The target is a SnoaL-like domain-containing protein from Legionella: MQLKQLTVAQQLFKRFCYGYNERDLNYLRSLFSNDITMWGTGIEDYRIGTAQIEEQFLRDWQQYDDSQIKLLTFSPIPPNSYWASALCEVQIWIESKNYDFQNLRGTICIDLENDVWKITHLHISFPRY

The starting binder is an antibody Fv with heavy and light variable domains: VH: EVQLVESGGGLVQPGGSLRLSCAASGFNIRYSSIHWVRQAPGKGLEWVAVVRADGDFINYADSVKGRFTISADTSKNTAYLQMNSLRAEDTAVYYCSRQISGMFRFLLYWGQGTLVTVSS VL: DIQMTQSPSSLSASVGDRVTITCRASQDIGSYLAWYQQKPGKAPKLLIYSGSRLDSGVPSRFSGSRSGTDFTLTISSLQPEDFATYYCQQYDGYSYAFTFGQGTKVEIK

This is the structural model for those sequences.
């Protein structure tokens, strides 16, 4: 068996998915730069700062009984990149009914802040096709 | 359980005004987009307007721009459609419907509708 | 404006028939299309989202497919409860306006 070591950005991507799936705001905030920005999947879902991003997540979690981001595979990236991109799926449960959304693309950007790697930007989208 | 209940329909003269209400239960409208969709007697569905209560996103169909105003009161968990300068072609059953999020933009939950009749 | 051209406007069919309804978008909308069923005096009910995904509890005789800007709803073996009017609806993110097809009334032959 041959294991490929994840880059720092890829590790932070996995930690983001974990924190989102566990609905753990404190964990997620520990990953974020104070100046983080995010494009969500909605038409006008540009978020600036941790407060707006957390409000978006609370909005998501109030609408669904459960929601899970499944990371499927990382897209190839140059060595030592300050970003990572992955193909994901989203599952949500509403009143015991399951809905699956495939081909979710996520990209995170990272930077080193006071010797701690932080997520500085999130971009989450579905393809046009 | 998620429910949407429309009210405020009735008979109104051309040029008059009417305000429809969409009372929501089982979810907080602060976190949702609420749509109005209308259906003239014997005709198809026509999207009218959308409001996202927490983000001030509002949009209208061209046929109602300038005459209708959509709004939401999160403290009452209710959306509204203020209809002014009503015309005979505005006669329809008006449904409110819940869009869950920007990611899932189809209309999952619908009310049972309220009839608006614009007639002399 | 994205126009949705739905056909036919009505059709007559017997229980057990295979029924096909089409919608054509005036421009590329990806797979961002839903199908709704509406019975007289009732609100529409979601059948299919994302072009081909069945809503929970929808019978497997319903299916949706896409070819470019053409979308198809198929009922493989029509049942008595399927006599209704069907609407497609685009929800592409480039348009803030939602657009419905004109509807297809499926009637008993």
């Amino acid at each position: 068996m041959q294991l490929k070591q994840l880059t720092v950005a890829q590790q932070l991507f996995k930690r983001f998915c974990y924190g989102y799936n566990e609905r753990d705001l404190n964990y997620l905030r520990s990953l974020f730069s104070n100046d983080i920005t995010m494009w969500g999947t909605g038409i006008e879902d540009y978020r600036i700062g941790t407060a707006q991003i957390e409000e978006q997540f609370l909005r998501d979690w109030q609408q669904y009984d459960d929601s899970q981001i499944k990371l499927l595979t990382f897209s190839p990236i140059p060595p030592n990149s300050y970003w990572a991109s992955a193909l994901c799926e989203v599952q949500i449960w509403i009143e015991s009914k399951n809905y699956d959304f495939q081909n979710l693309r996520g990209t995170i950007c990272i930077d080193l802040e006071n010797d701690v790697w932080k997520i500085t930007h999130l971009h989450i989208s579905f393809p046009r096709y | 359980e998620v429910q949407l209940v429309e009210s405020g329909g009735g008979l109104v003269q051309p040029g008059g005004s009417l305000r429809l209400s969409c009372a929501a239960s089982g979810f907080n409208i602060r976190y949702s987009s609420i749509h109005w969709v209308r259906q003239a007697p014997g005709k198809g569905l026509e999207w009218v307007a959308v409001v996202r209560a927490d983000g001030d996103f509002i949009n209208y169909a061209d046929s109602v721009k300038g005459r209708f105003t959509i709004s939401a009161d999160t403290s009452k968990n209710t959306a509204y459609l203020q209809m002014n300068s009503l015309r005979a072609e505005d006669t329809a059953v008006y449904y409110c419907s819940r869009q869950i999020s920007g990611m899932f933009r189809f209309l999952l939950y619908w009310g049972q509708g309220t009839l608006v009749t614009v007639s002399s | 404006d994205i126009q949705m051209t739905q056909s036919p406007s009505s059709l007559s069919a017997s229980v057990g028939d295979r029924v096909t309804i089409t919608c054509r978008a005036s421009q590329d909308i990806g797979s961002y299309l839903a199908w709704y069923q509406q019975k007289p005096g009732k609100a529409p009910k979601l059948l299919i989202y994302s072009g081909s995904r069945l809503d929970s509890g929808v019978p497997s005789r319903f299916s949706g497919s896409r070819s470019g800007t053409d979308f198809t709803l198929t009922i493989s073996s029509l049942q008595p409860e399927d006599f209704a009017t069907y609407y497609c609806q685009q929800y592409d993110g480039y348009s803030y306006a939602f657009t419905f097809g004109q509807g297809t009334k499926v009637e008993i032959k």

The site spans a polar helix around target R59 and Q63, strands carrying I92, I94, Y99 and F101, and loops around I43 and R128. Numbering is sequential along each chain; binder residues are marked heavy or light, and all others belong to the target. All structures and binding effects are computed estimates that await experimental confirmation. Each round mutates the template, the best design so far.

## Round 1: light CDR3

Light S95E replaces a serine with no steady target contact. On evaluation, this binder is predicted to bind about as strongly as the template, which is kept. The glutamate also finds no partner, which probably explains the unchanged result.

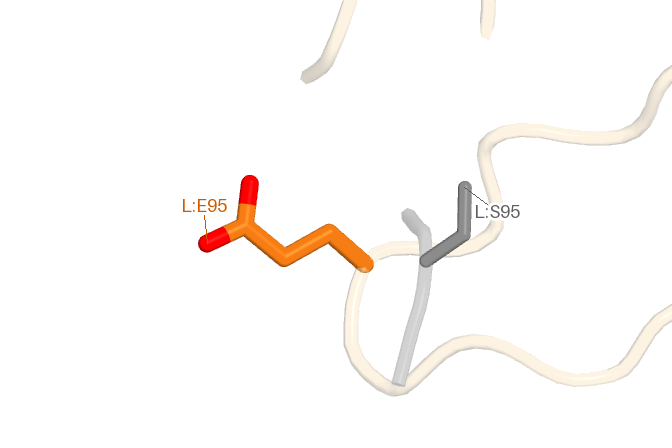
Light S95E, with the old side chain gray and the new one orange; target residues, blue in close-ups, are too distant to be drawn. Throughout, dashed lines are the polar contacts of just the one model drawn; a bond that most other predictions lack is treated as absent in the text.

## Round 2: heavy CDR3 and light-chain tyrosines

Heavy G102S and F106I are combined with light Y32M and Y49F. In the template, heavy G102 grazes T41, heavy F106 rests on F101, and light Y32 hydrogen-bonds to the P127 backbone. Light Y49 lies against Y99 and F101 and bonds to the D100 backbone.

What the set does is reduce predicted binding, and it is dropped. No reliable pose emerges. Losing the tyrosine hydroxyls or aromatic packing could be responsible, but the effects cannot be separated.

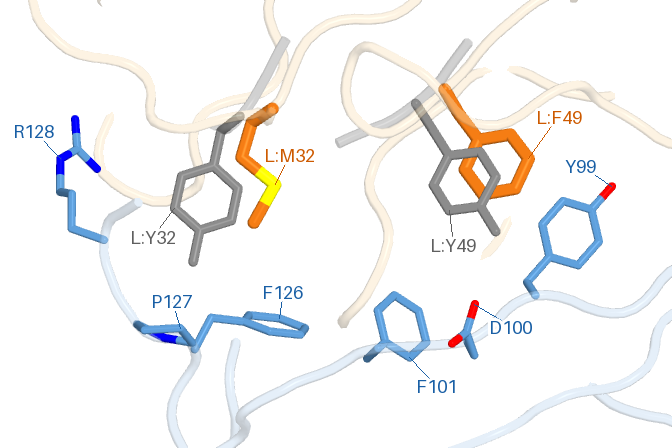
Light Y49F and Y32M with target Y99, D100, F101 and P127.

## Round 3: heavy CDR3 and the light loops

Consider heavy F106Y with light D28G, S56T and D92E. Heavy F106 contacts F101, light S56 contacts K97, and both light aspartates form salt bridges with R128. Predicted binding worsens greatly, so the template stands. The complex cannot be modelled confidently, although disturbed charge pairing around R128 is one possible cause.

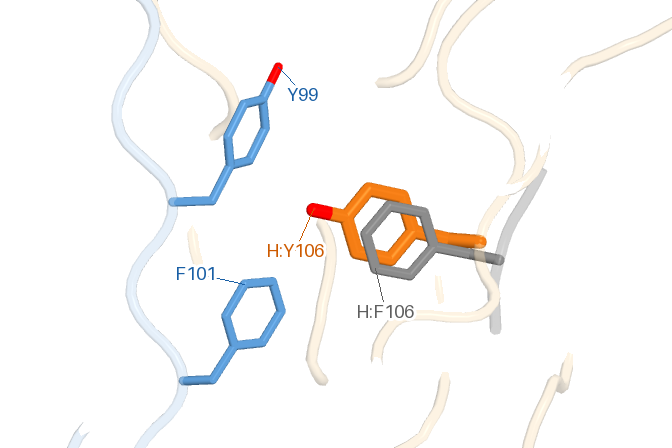
Heavy F106Y with target Y99 and F101.

## Round 4: the heavy loops

The mutations are heavy Y31H, R52Q, G102D and M103L. Heavy Y31 contacts R59, Q62 and Q63, while heavy R52 pairs with D45 but sits near the like-charged R47. Heavy G102 grazes T41, and heavy M103 lies against T41 and F126. This binder is predicted to bind more strongly and becomes the template.

Heavy H31 keeps the helix contacts and adds a backbone hydrogen bond to R59, which heavy Q52 also touches. Heavy D102 forms a salt bridge with R59 and hydrogen-bonds to Q63, despite lying near D60, and heavy L103 meets V90. Elsewhere, heavy F104 gains Y99 and D100, while light D28 loses its salt bridge. Better charge matching with the helix plausibly helps, though no single mutation can be credited.

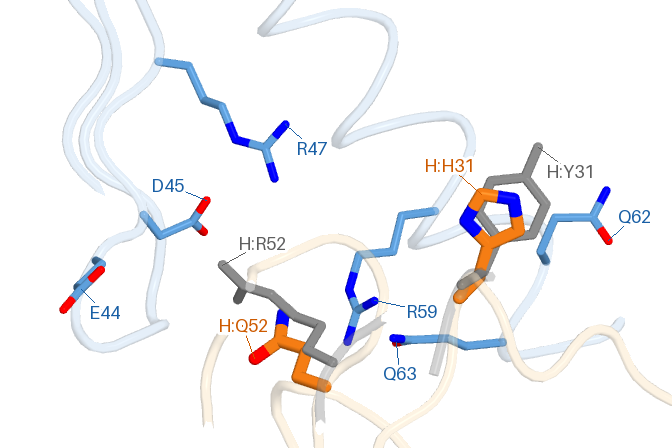
Heavy Y31H and R52Q with target D45, R47, R59, Q62 and Q63.

## Round 5: heavy CDR3 with light CDR1 and CDR2

Heavy F106Y and Y109S accompany light G30A and R53S. In the template, heavy F106 touches Y99, and heavy Y109 contacts I94 and hydrogen-bonds to E95. Light G30 skims R128 and Y129, and light R53 pairs with D100.

The predicted effect is a large drop in binding, and the set is discarded. Without a dependable pose, lost contact around I94 and E95 is only a candidate explanation.

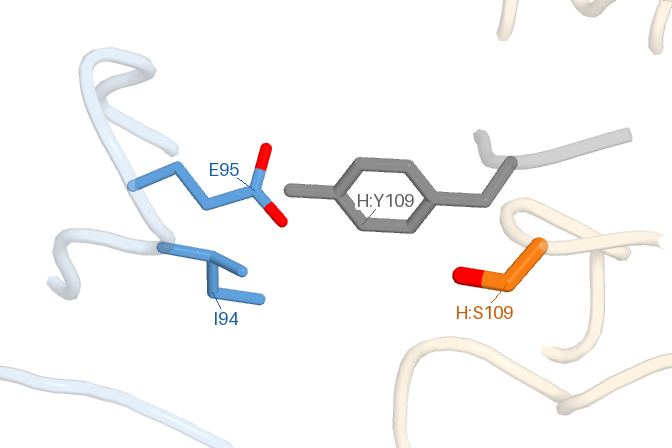
Heavy Y109S with target I94 and E95.

## Round 6: the base of heavy CDR3

Consider heavy R98Y, which replaces an arginine hydrogen-bonded to the Q63 backbone. Modelled binding is far worse, and the arginine stays. No trustworthy pose is obtained, but a rigid tyrosine probably cannot reproduce the arginine's bonding geometry, and it may also disturb the loop.

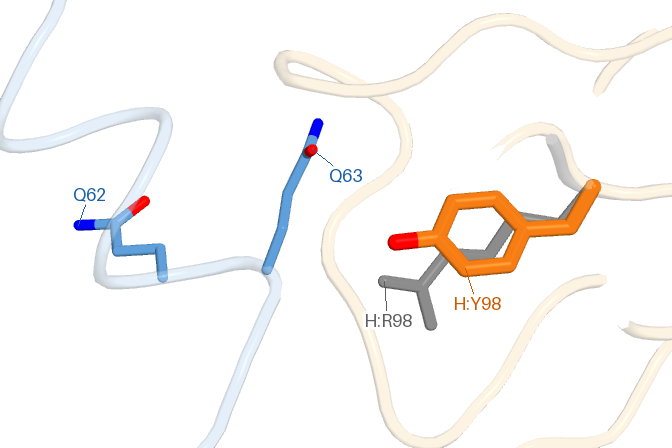
Heavy R98Y with target Q62 and Q63.

## Round 7: the light framework

Light Y49L replaces a tyrosine that rests on Y99 and bonds to the D100 backbone. This binder is predicted to bind far more weakly than the template and is set aside. Leucine only brushes Y99, and contacts with T41, R128 and Y129 are lost elsewhere. The position appears to need tyrosine's reach and hydroxyl group.

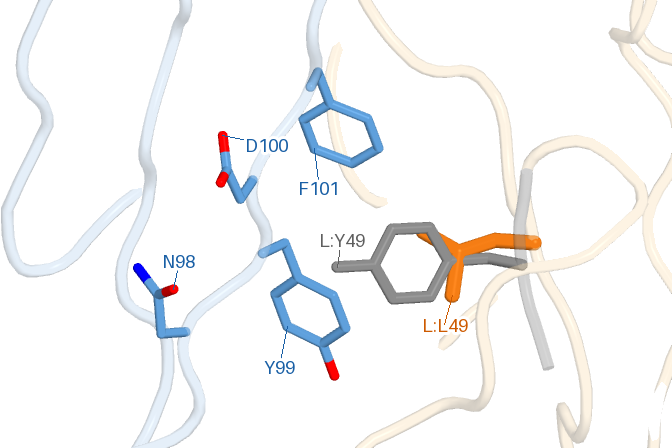
Light Y49L with target N98, Y99, D100 and F101.

## Round 8: heavy position 101

Heavy S101R changes a small CDR3 residue lying against Q63. What it does is reduce computed binding, so serine is retained. The arginine sits near R59, the salt bridge from heavy D102 to R59 disappears, and heavy R98 loses its bond to Q63. Charge repulsion and added bulk are likely causes.

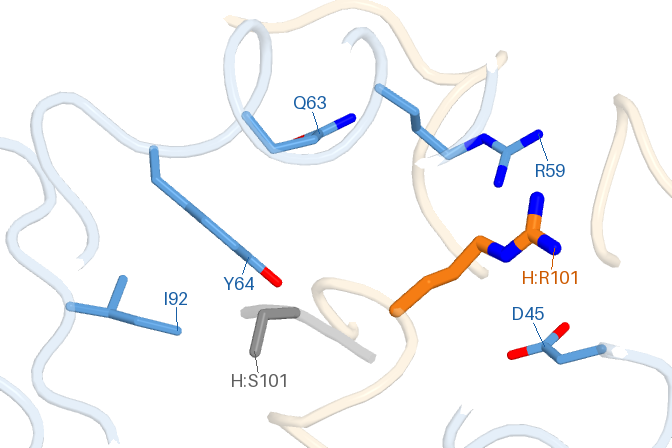
Heavy S101R with target D45, R59, Q63, Y64 and I92.

## Round 9: heavy CDR2

Consider heavy G55K, at a glycine with no steady target contact. It improves predicted binding and is carried forward in the template. The lysine forms a salt bridge with D45, hydrogen-bonds to Q56 and lies along R59. Heavy S33 also gains a bond to R59, and heavy L103 reaches L104. These additions apparently outweigh the lysine's closeness to the positive R47 and R59.

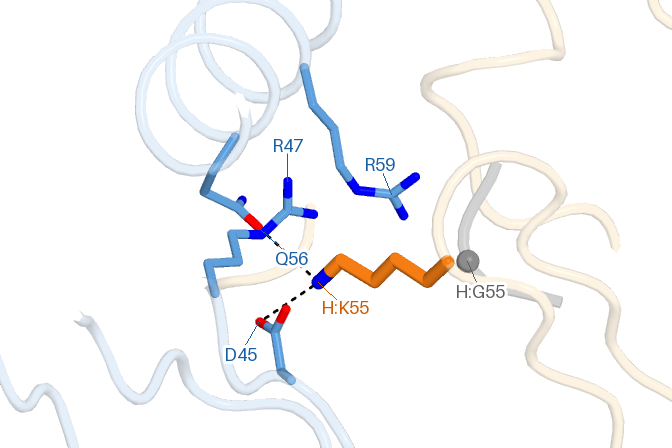
Heavy G55K with target D45, R47, Q56 and R59.

## Round 10: heavy position 102

Heavy D102Y removes the CDR3 aspartate that pairs with R59 and bonds to Q56 and Q63. On evaluation, predicted binding is weaker than the template's, and aspartate stays. The tyrosine settles against T41 and G42 instead. That packing seems a poor exchange for the polar network, even with the repulsion from D60 removed.

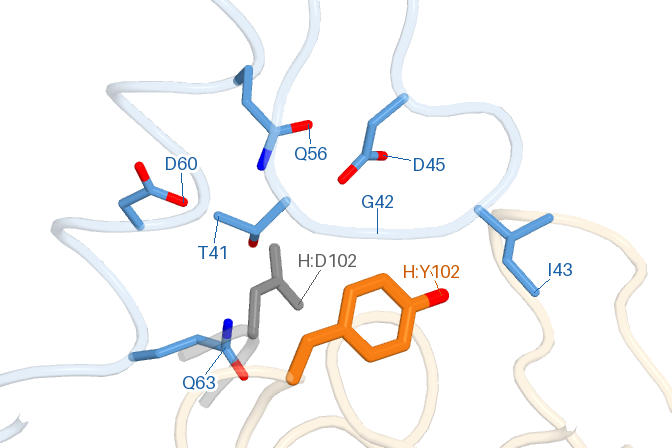
Heavy D102Y with target T41, G42, Q56, D60 and Q63.

## Round 11: light position 55

Light D55G removes a CDR2 side chain that pairs with K97 and hydrogen-bonds to Y99. Its effect is to leave predicted binding about as it was, and the template is unchanged. Glycine makes no steady contact, so the contacts do not explain this tolerance. The aspartate's interactions may only just repay the cost of shedding water.

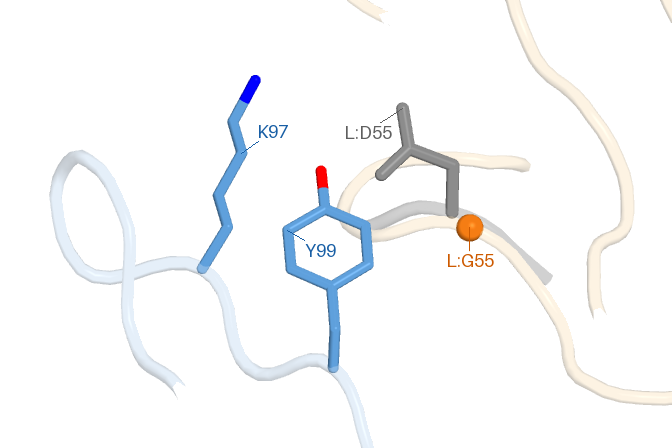
Light D55G with target K97 and Y99.

## Round 12: both CDR3 loops and light CDR2

Consider heavy I100P and F106M with light D55F and Y96D. Heavy I100 lies against I94 and Y99, heavy F106 against Y99, and light Y96 against I43, while light D55 engages K97 and Y99. Predicted binding falls sharply, and the set is dropped.

Light F55 still contacts Y99, but heavy P100 only skims Q63 and I94, and heavy M106 and light D96 have no steady partners. Heavy F104 also loses I92. This broad loss of hydrophobic packing is the likely cause, perhaps compounded by proline reshaping the loop.

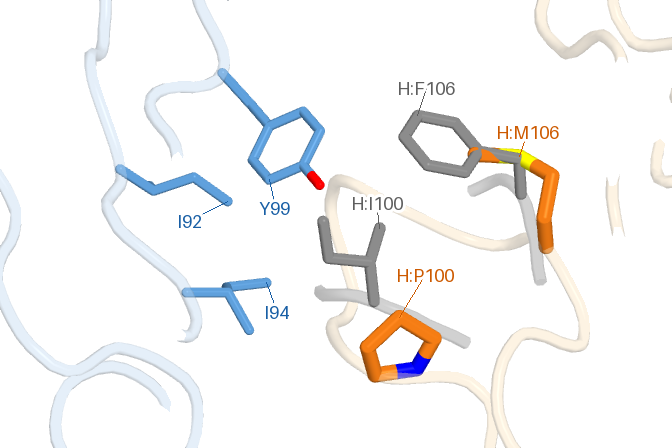
Heavy I100P and F106M with target I92, I94 and Y99.

## Round 13: heavy CDR3 and light-chain aspartates

Heavy S101H and F104Y join light D28K and D55M. Heavy S101 touches Q63 and Y64, and heavy F104 sits among I92, Y99, D100 and F101. Light D28 contacts R128, and light D55 engages K97 and Y99.

This binder is predicted to bind far more weakly than the template, which is kept. Its pose is unresolved. Crowding around heavy CDR3 or a lysine near R128 could contribute, while round 11 suggests that losing light D55 matters less.

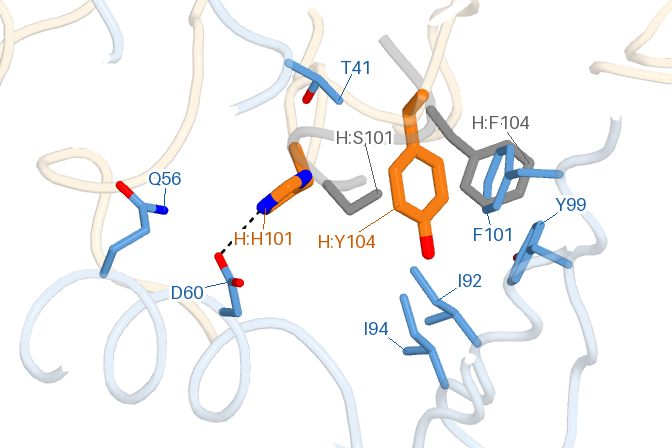
Heavy F104Y and S101H with target Q56, D60, I92, Y99 and F101.

## Round 14: light CDR1

Light S31W enlarges a residue that only brushes Y129. What it does is leave modelled binding essentially unchanged, and it is not adopted. Tryptophan does pack against Y129, but this residue ends the modelled chain and may be too mobile to offer much.

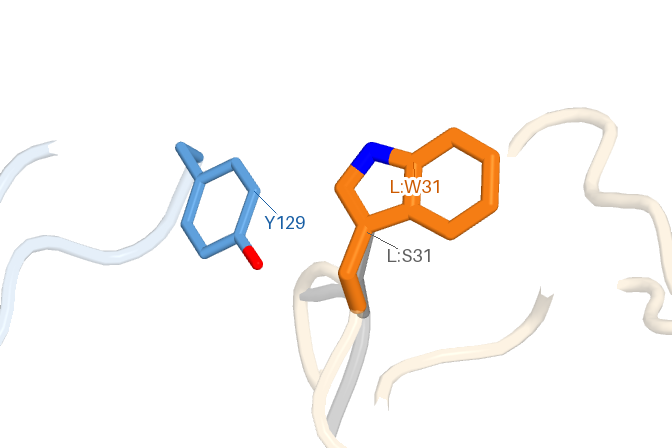
Light S31W with target Y129.

## Round 15: light position 53

Consider light R53M, which replaces a CDR2 arginine salt-bridged to D100. Expected binding stays about level, and the template is retained. Methionine makes no steady contact, suggesting that this salt bridge contributes little overall.

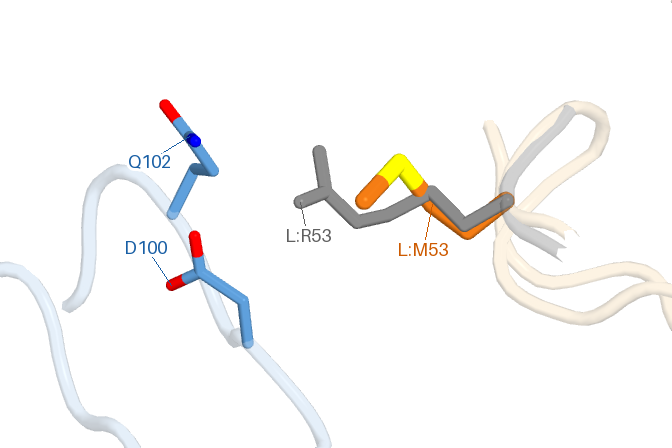
Light R53M with target D100 and Q102.

## The final design and the target's preferences

The best design comes from round 9 and carries heavy Y31H, R52Q, G55K, G102D and M103L: VH: EVQLVESGGGLVQPGGSLRLSCAASGFNIRHSSIHWVRQAPGKGLEWVAVVQADKDFINYADSVKGRFTISADTSKNTAYLQMNSLRAEDTAVYYCSRQISDLFRFLLYWGQGTLVTVSS VL: DIQMTQSPSSLSASVGDRVTITCRASQDIGSYLAWYQQKPGKAPKLLIYSGSRLDSGVPSRFSGSRSGTDFTLTISSLQPEDFATYYCQQYDGYSYAFTFGQGTKVEIK

It is predicted to bind far better than the starting Fv, with moderate confidence in the modelled interface.

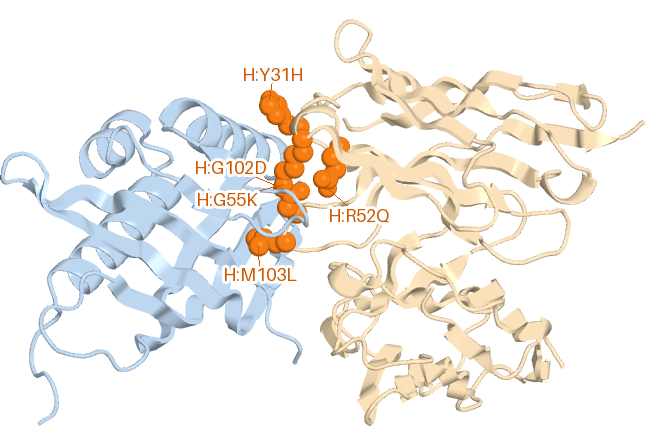
The whole final complex, with the target pale blue, the binder pale orange and the side chains that differ from the start as orange spheres.

The predictions favor precisely placed polar groups around the target helix: an aspartate at heavy 102 for R59 and Q63, a lysine at heavy 55 reaching D45 and Q56, and an arginine at heavy 98 for the Q63 backbone. They also favor a small, neutral residue at heavy 101 and, on the strands, a tyrosine at light 49 against Y99 and D100.

Hydrophobic side chains at heavy 100, 103, 104 and 106 cover the target's nonpolar strand residues, although support for them comes only from combined mutations and modelled contacts. The salt bridges from light 53 and 55 appear individually dispensable, and extra bulk at light 31 brings no clear gain. The predictions argue against positive charge at heavy 101, aromatic replacements at heavy 98 or 102, and a shorter aliphatic side chain at light 49.